# Reading an antibody interface with a Fictibacillus sporulation protein

The target is a sporulation protein from Fictibacillus, or possibly one domain of it: MLKKCMSLFKLGQATIDLKLDSYELKPGENVNGFFLLKGRWMKQIIKRLECDLIVQNQEDKTERMIESVTTIYMSKELTPDGSIEIPMSYQLPDDLISSSPTVTYRLQTRLICDKSRCVDHDEITICG

The starting binder is an antibody Fv, with heavy and light variable domains: VH: EVQLVQSGAEVKKPGSSVKVSCKASGGTFIHYTFSWVRQAPGQGLEWMGVIIPSRGRTNYAQKFQGRVTITADESTSTAYMELSSLRSEDTAVYYCARDFGPLPYGGFAYWGQGTLVTVSS VL: NFMLTQPHSVSESPGKTVTISCTRSSGSIDRLYLQWYQQRPGSAPTTVIYEGSNRPSGVPDRFSGSIDSSSNSASLTISGLKTEDEADYYCQSGDKSSKTVVFGGGTKLTVL

Numbering is sequential along each chain, and binder residues are marked heavy or light. Every structure and binding verdict here comes from prediction, not experiment.

The site combines target strands, carrying Val55, Asn57, Arg64, Ile66 and Val103, with loops that include the acidic Asp94 and Asp95. Initially, the binder's CDR-H3 loop lies against the strands, CDR-H2 faces the acidic pair, and the light chain meets target Arg64 through Glu67. Each candidate is made from the best design so far.

## Light D30N

What does removing a negative charge from CDR-L1 do?

Result: Predicted binding is about the same, so the starting design stays. Neither aspartate nor asparagine holds a steady contact with the target, which probably explains the indifference.

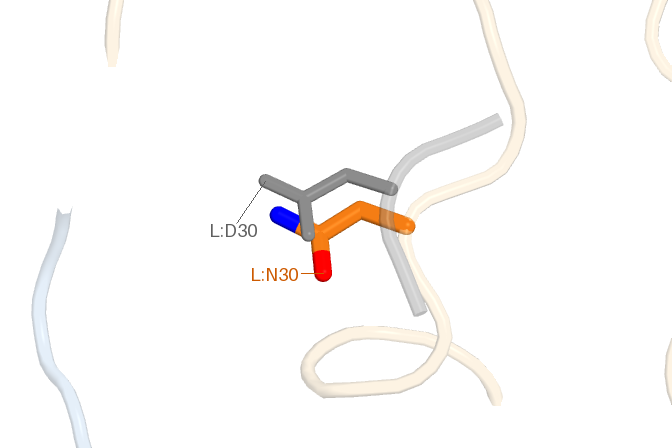
Light D30N, with the old side chain gray and the new one orange; target residues, blue in close-ups, are too distant to be drawn here. In every panel, a dashed line is a polar contact in that particular model; the description keeps to bonds found in a majority of the models.

## Heavy F100L and G101D

How does CDR-H3 fare with a smaller hydrophobic residue and a new acid?

Result: The candidate is predicted to bind more weakly. Previously, heavy Phe100 rests against target Arg64, which also hydrogen-bonds to the heavy Gly101 backbone. The variant cannot be placed reliably, so its contacts are unknown, and neither substitution can be blamed alone.

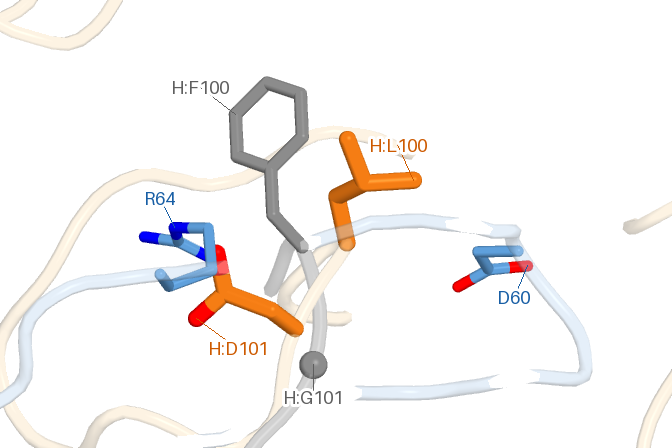
Heavy F100L and G101D, overlaid on the earlier pose near target Asp60 and Arg64.

## Heavy Y32R

Can arginine stand in for this CDR-H1 tyrosine?

Result: Weaker binding is predicted. Heavy Tyr32 hydrogen-bonds to target Asn57. A flexible, charged arginine may fit poorly where the ring sits, but there is no trustworthy structure to confirm this.

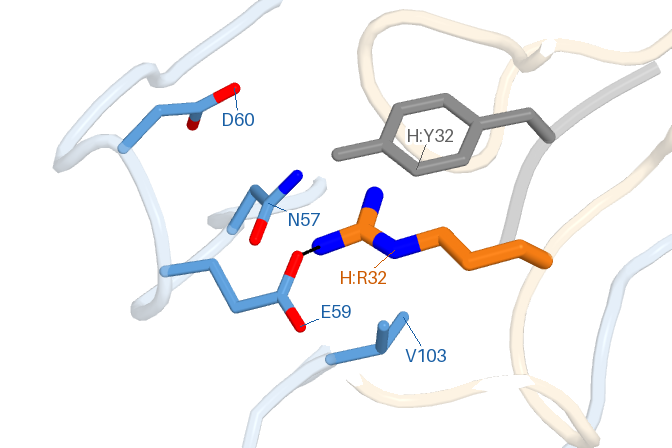
Heavy Y32R with target Asn57, Glu59, Asp60 and Val103.

## Heavy L103V

What happens when this CDR-H3 leucine loses a carbon?

Result: The candidate is predicted to bind far more tightly, and L103V is carried forward. Leucine lies against target Arg64 and Ile66, whereas valine keeps only Ile66. The shorter, branched side chain may let the loop settle better against the strand, though contacts alone do not explain so large a gain.

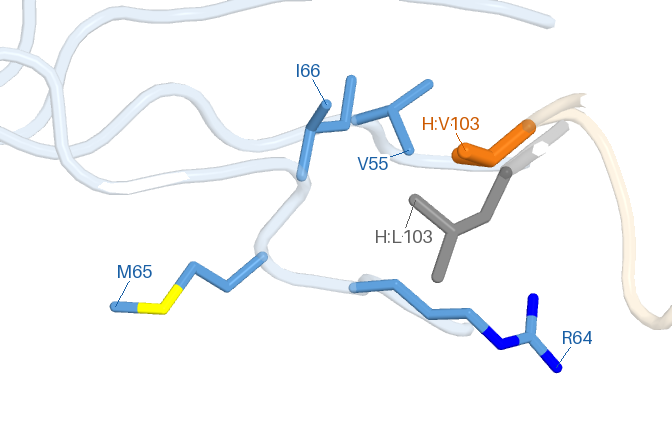
Heavy L103V with target Val55, Arg64, Met65 and Ile66.

## Heavy R57K

Does it matter which positive residue occupies this CDR-H2 position?

Result: Predicted binding is essentially unchanged, and arginine stays. Lysine preserves the salt bridge to target Asp95, suggesting that either cation serves. Contacts lost elsewhere, including the hydrogen bond from heavy Tyr32 to target Asn57, carry no evident net cost.

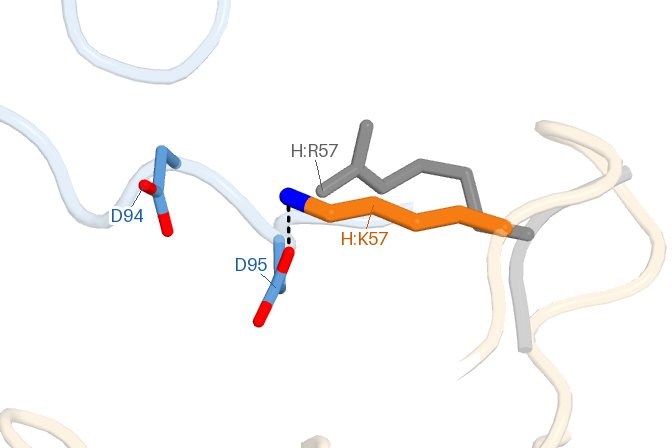
Heavy R57K beside target Asp94 and Asp95.

## Heavy G27A and light E51I

What follows from adding a methyl group in CDR-H1 and making a CDR-L2 acid hydrophobic?

Result: The pair is predicted to bind about as tightly and is not kept. Heavy position 27 only grazes target Glu59 either way. Light Ile51 gives up glutamate's salt bridge to target Arg64 but still leans against it, so that bridge appears dispensable in this combination.

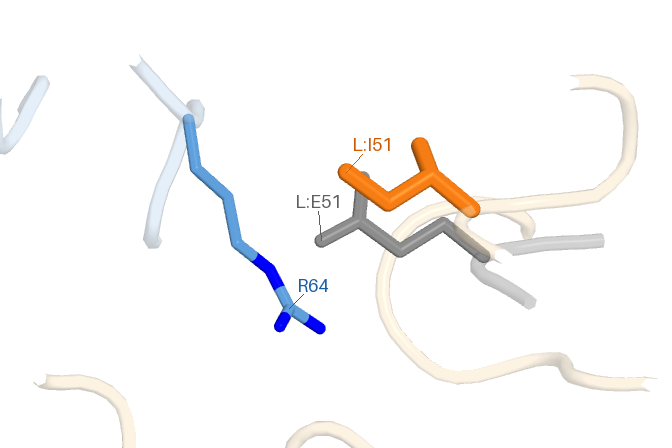
Light E51I beside target Arg64.

## Heavy F100E

How does an acid compare with an aromatic ring in CDR-H3?

Result: Tighter binding is predicted, and F100E joins L103V. Like phenylalanine, glutamate lies along target Arg64, but it adds a salt bridge, a plausible source of the gain. Nearby, heavy Val103 now reaches that arginine, while the heavy Gly101 backbone loses its hydrogen bond to it.

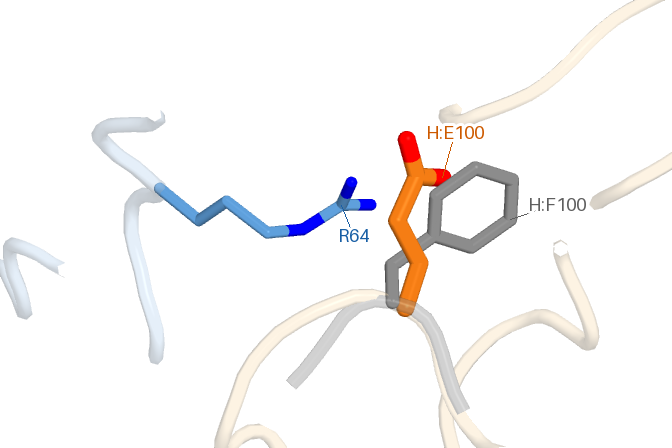
Heavy F100E beside target Arg64.

## Heavy G101I

What if the neighboring glycine gains a branched side chain?

Result: This candidate is predicted to bind more weakly. Glycine only brushes target Asn57, while isoleucine touches target Val55, Thr62, Glu63 and Arg64. However, heavy Pro102 loses its hold on target Val55 and Asn57, so the added bulk may displace a useful neighbor.

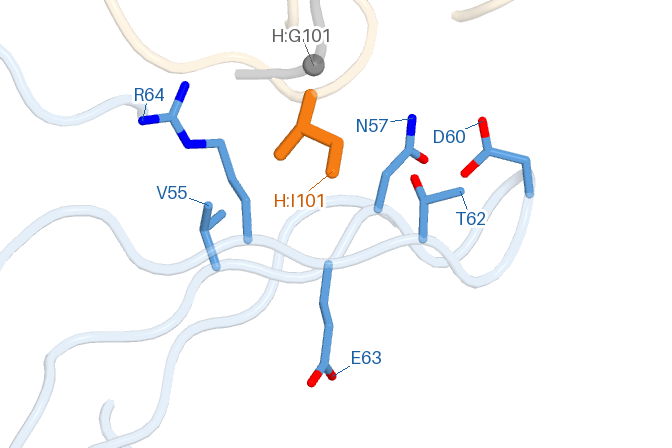
Heavy G101I with target Val55, Asn57, Asp60, Thr62, Glu63 and Arg64.

## Heavy S54A

What comes of deleting a hydroxyl in CDR-H2?

Result: The design is predicted to bind far more weakly. Alanine settles against target Ile97, which serine scarcely reaches, but hydrogen bonds from heavy His31 to target Ser100 and heavy Tyr32 to target Glu59 disappear. Serine may help position the loops, although its own target contact does not explain the large loss.

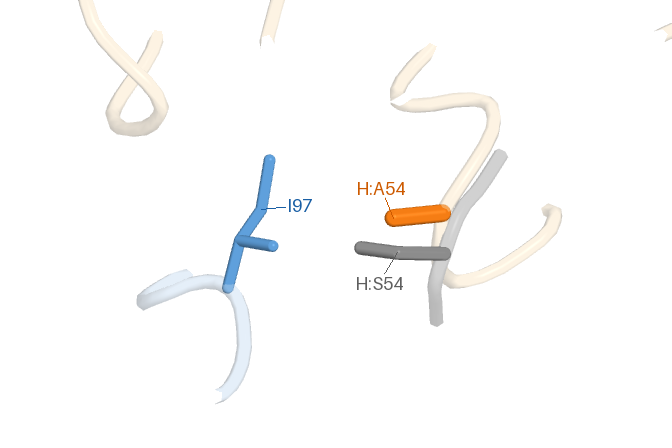
Heavy S54A beside target Ile97.

## Heavy E100F and P102L

How does CDR-H3 respond when phenylalanine returns and leucine replaces proline?

Result: The candidate is predicted to bind more tightly and becomes the best design so far. Heavy Phe100 gives up the salt bridge and only skims target Arg64, while the heavy Gly101 backbone regains its hydrogen bond there. Heavy Leu102 keeps proline's contacts with target Val55, Asn57 and Val103 but leaves Ile97.

This design differs from the earlier L103V design only by P102L, so leucine earns the credit for the advance over that one. It may fit the hydrophobic patch better or free the backbone from proline's constraint.

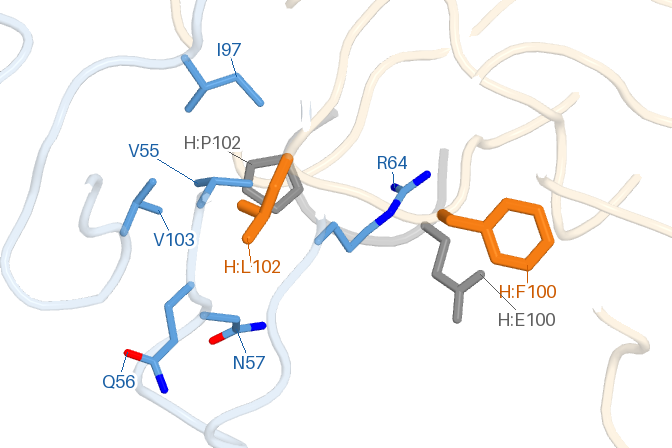
Heavy E100F and P102L with target Val55, Gln56, Asn57, Arg64, Ile97 and Val103.

## Heavy F100S

Does a small polar residue suit this CDR-H3 position?

Result: Binding is predicted to weaken, so phenylalanine stays. Its glancing contact with target Arg64 gives way to no steady contact, and the heavy Gly101 hydrogen bond is lost. Serine may simply be too short, since both phenylalanine and glutamate can reach the arginine.

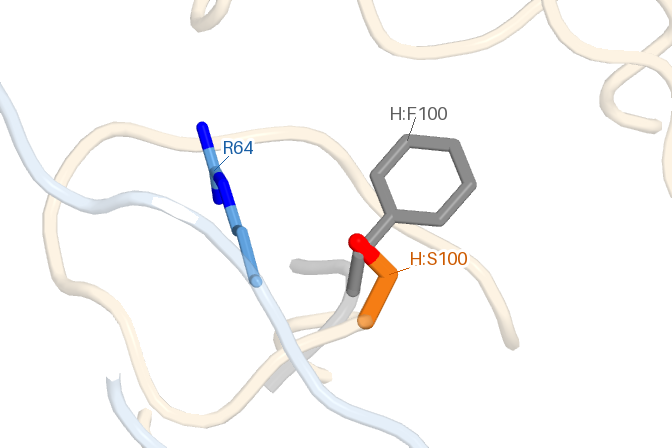
Heavy F100S near target Arg64.

## Heavy R55Y and L102Q

What do a tyrosine in CDR-H2 and a glutamine in CDR-H3 do together?

Result: Far weaker binding is predicted, with no dependable pose. Heavy Arg55 ordinarily touches target Pro27 and hydrogen-bonds to Ser98 and the backbones of Leu96 and Gly128, a network tyrosine is unlikely to reproduce. Glutamine, meanwhile, puts a polar amide where leucine meets target Val55 and Val103. Either change could be responsible.

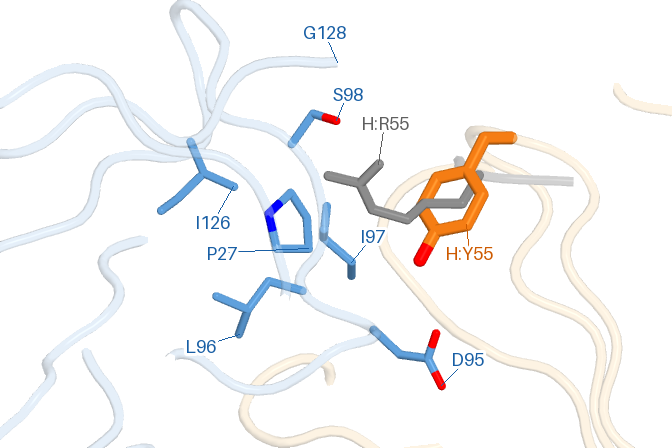
Heavy R55Y, overlaid on the earlier pose among target Pro27, Asp95, Leu96, Ile97, Ser98, Ile126 and Gly128.

## Heavy H31V

How does valine compare with histidine in CDR-H1?

Result: The valine version is predicted to bind more weakly. Both residues touch target Val103, but only histidine hydrogen-bonds to target Thr102. That loss may outweigh gains elsewhere, such as a hydrogen bond from heavy Asn59 to target Asp95.

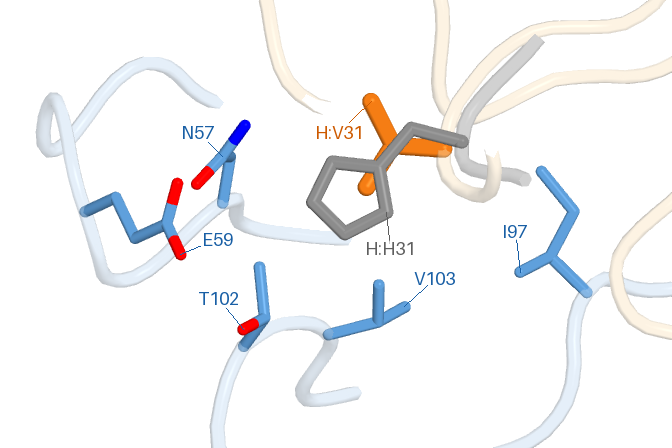
Heavy H31V with target Asn57, Glu59, Ile97, Thr102 and Val103.

## Heavy G101K and light L32R

What is the effect of adding positive charge to both CDR-H3 and CDR-L1?

Result: The pair is predicted to bind far more weakly. Beforehand, the heavy Gly101 backbone bonds to target Arg64, and light Leu32 rests on target Met65. Crowding or repulsion near that arginine is plausible, but the new pose is uncertain and the effects cannot be separated.

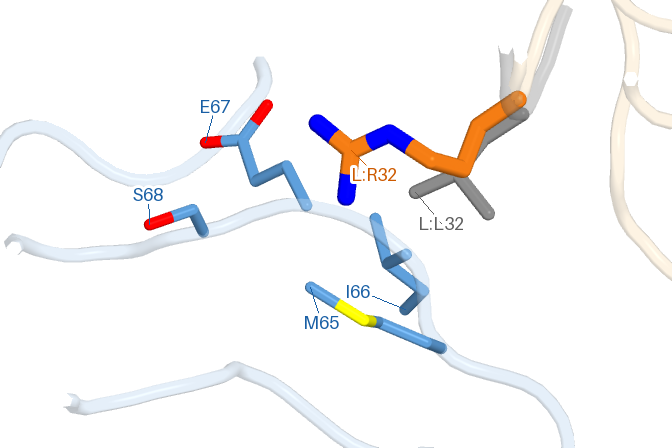
Light L32R, overlaid on the earlier pose near target Met65, Ile66, Glu67 and Ser68.

## Heavy L102V

What happens when this CDR-H3 leucine is shortened?

Result: Predicted binding is weaker, and leucine stays. Valine retains target Val55 and Val103 but trades Asn57 for Ile97, while heavy His31 loses its hydrogen bond to target Thr102. Leucine's reach and shape seem to matter as well as its hydrophobicity.

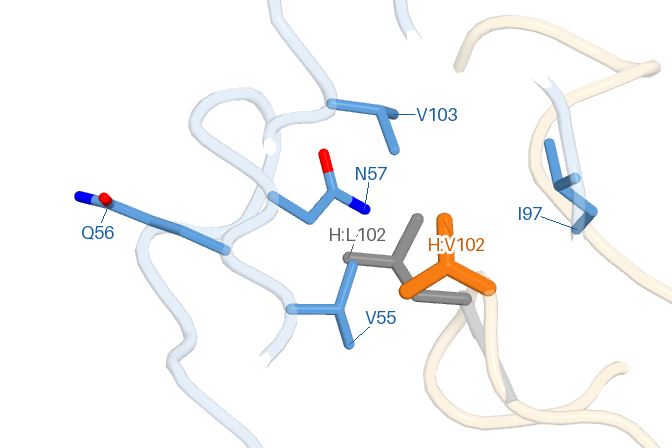
Heavy L102V with target Val55, Gln56, Asn57, Ile97 and Val103.

## Light Y33W and K96W

How do tryptophans fare in CDR-L1 and CDR-L3?

Result: The candidate is predicted to bind more weakly. Light Trp33 loses tyrosine's hydrogen bond to the target Ile66 backbone. Light Trp96 spreads over target Ile66, Pro93, Asp95 and Leu96 but forfeits lysine's salt bridge to Glu67, and the heavy Arg55 network partly rearranges. The added surface apparently fails to repay the lost polar contacts, though neither substitution is tested alone.

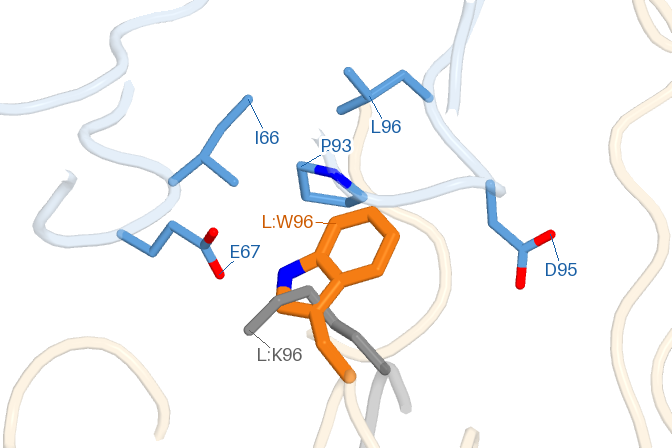
Light K96W with target Ile66, Glu67, Pro93, Asp95 and Leu96.

## The final design

The overall best carries heavy P102L and L103V and is predicted to bind far more tightly than the start, with a confidently modelled interface.

Its sequence is: VH: EVQLVQSGAEVKKPGSSVKVSCKASGGTFIHYTFSWVRQAPGQGLEWMGVIIPSRGRTNYAQKFQGRVTITADESTSTAYMELSSLRSEDTAVYYCARDFGLVPYGGFAYWGQGTLVTVSS VL: NFMLTQPHSVSESPGKTVTISCTRSSGSIDRLYLQWYQQRPGSAPTTVIYEGSNRPSGVPDRFSGSIDSSSNSASLTISGLKTEDEADYYCQSGDKSSKTVVFGGGTKLTVL

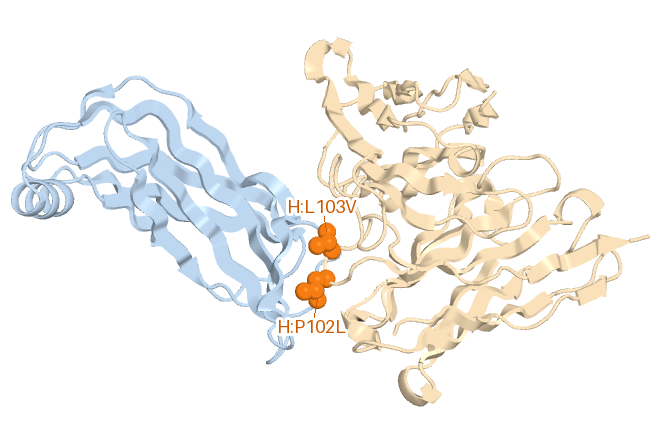
The whole final complex, with the target pale blue, the binder pale orange and side chains that differ from the start as orange spheres.

## What this target wants from a binder

The predictions favor carefully sized hydrophobic residues in CDR-H3: leucine at heavy 102 against target Val55, Asn57 and Val103, and valine at heavy 103 against target Arg64 and Ile66. Heavy 101 does best as glycine. Heavy 100 appears to need enough length to reach target Arg64. Glutamate beats phenylalanine there alongside heavy Pro102, but is untested with Leu102.

Around this core, the predictions favor keeping heavy His31 and Ser54, and accept arginine or lysine at heavy 57 opposite target Asp95. Heavy Tyr32 is preferred to arginine. The polar contacts of heavy Arg55, light Tyr33 and light Lys96 also look worth preserving, though that evidence comes from paired substitutions.

The changes to avoid, on these predictions, are bulk at heavy 101, serine at heavy 100, valine at heavy 102, and nonpolar replacements at heavy 31 and 54, even where the new side chain touches more of the target.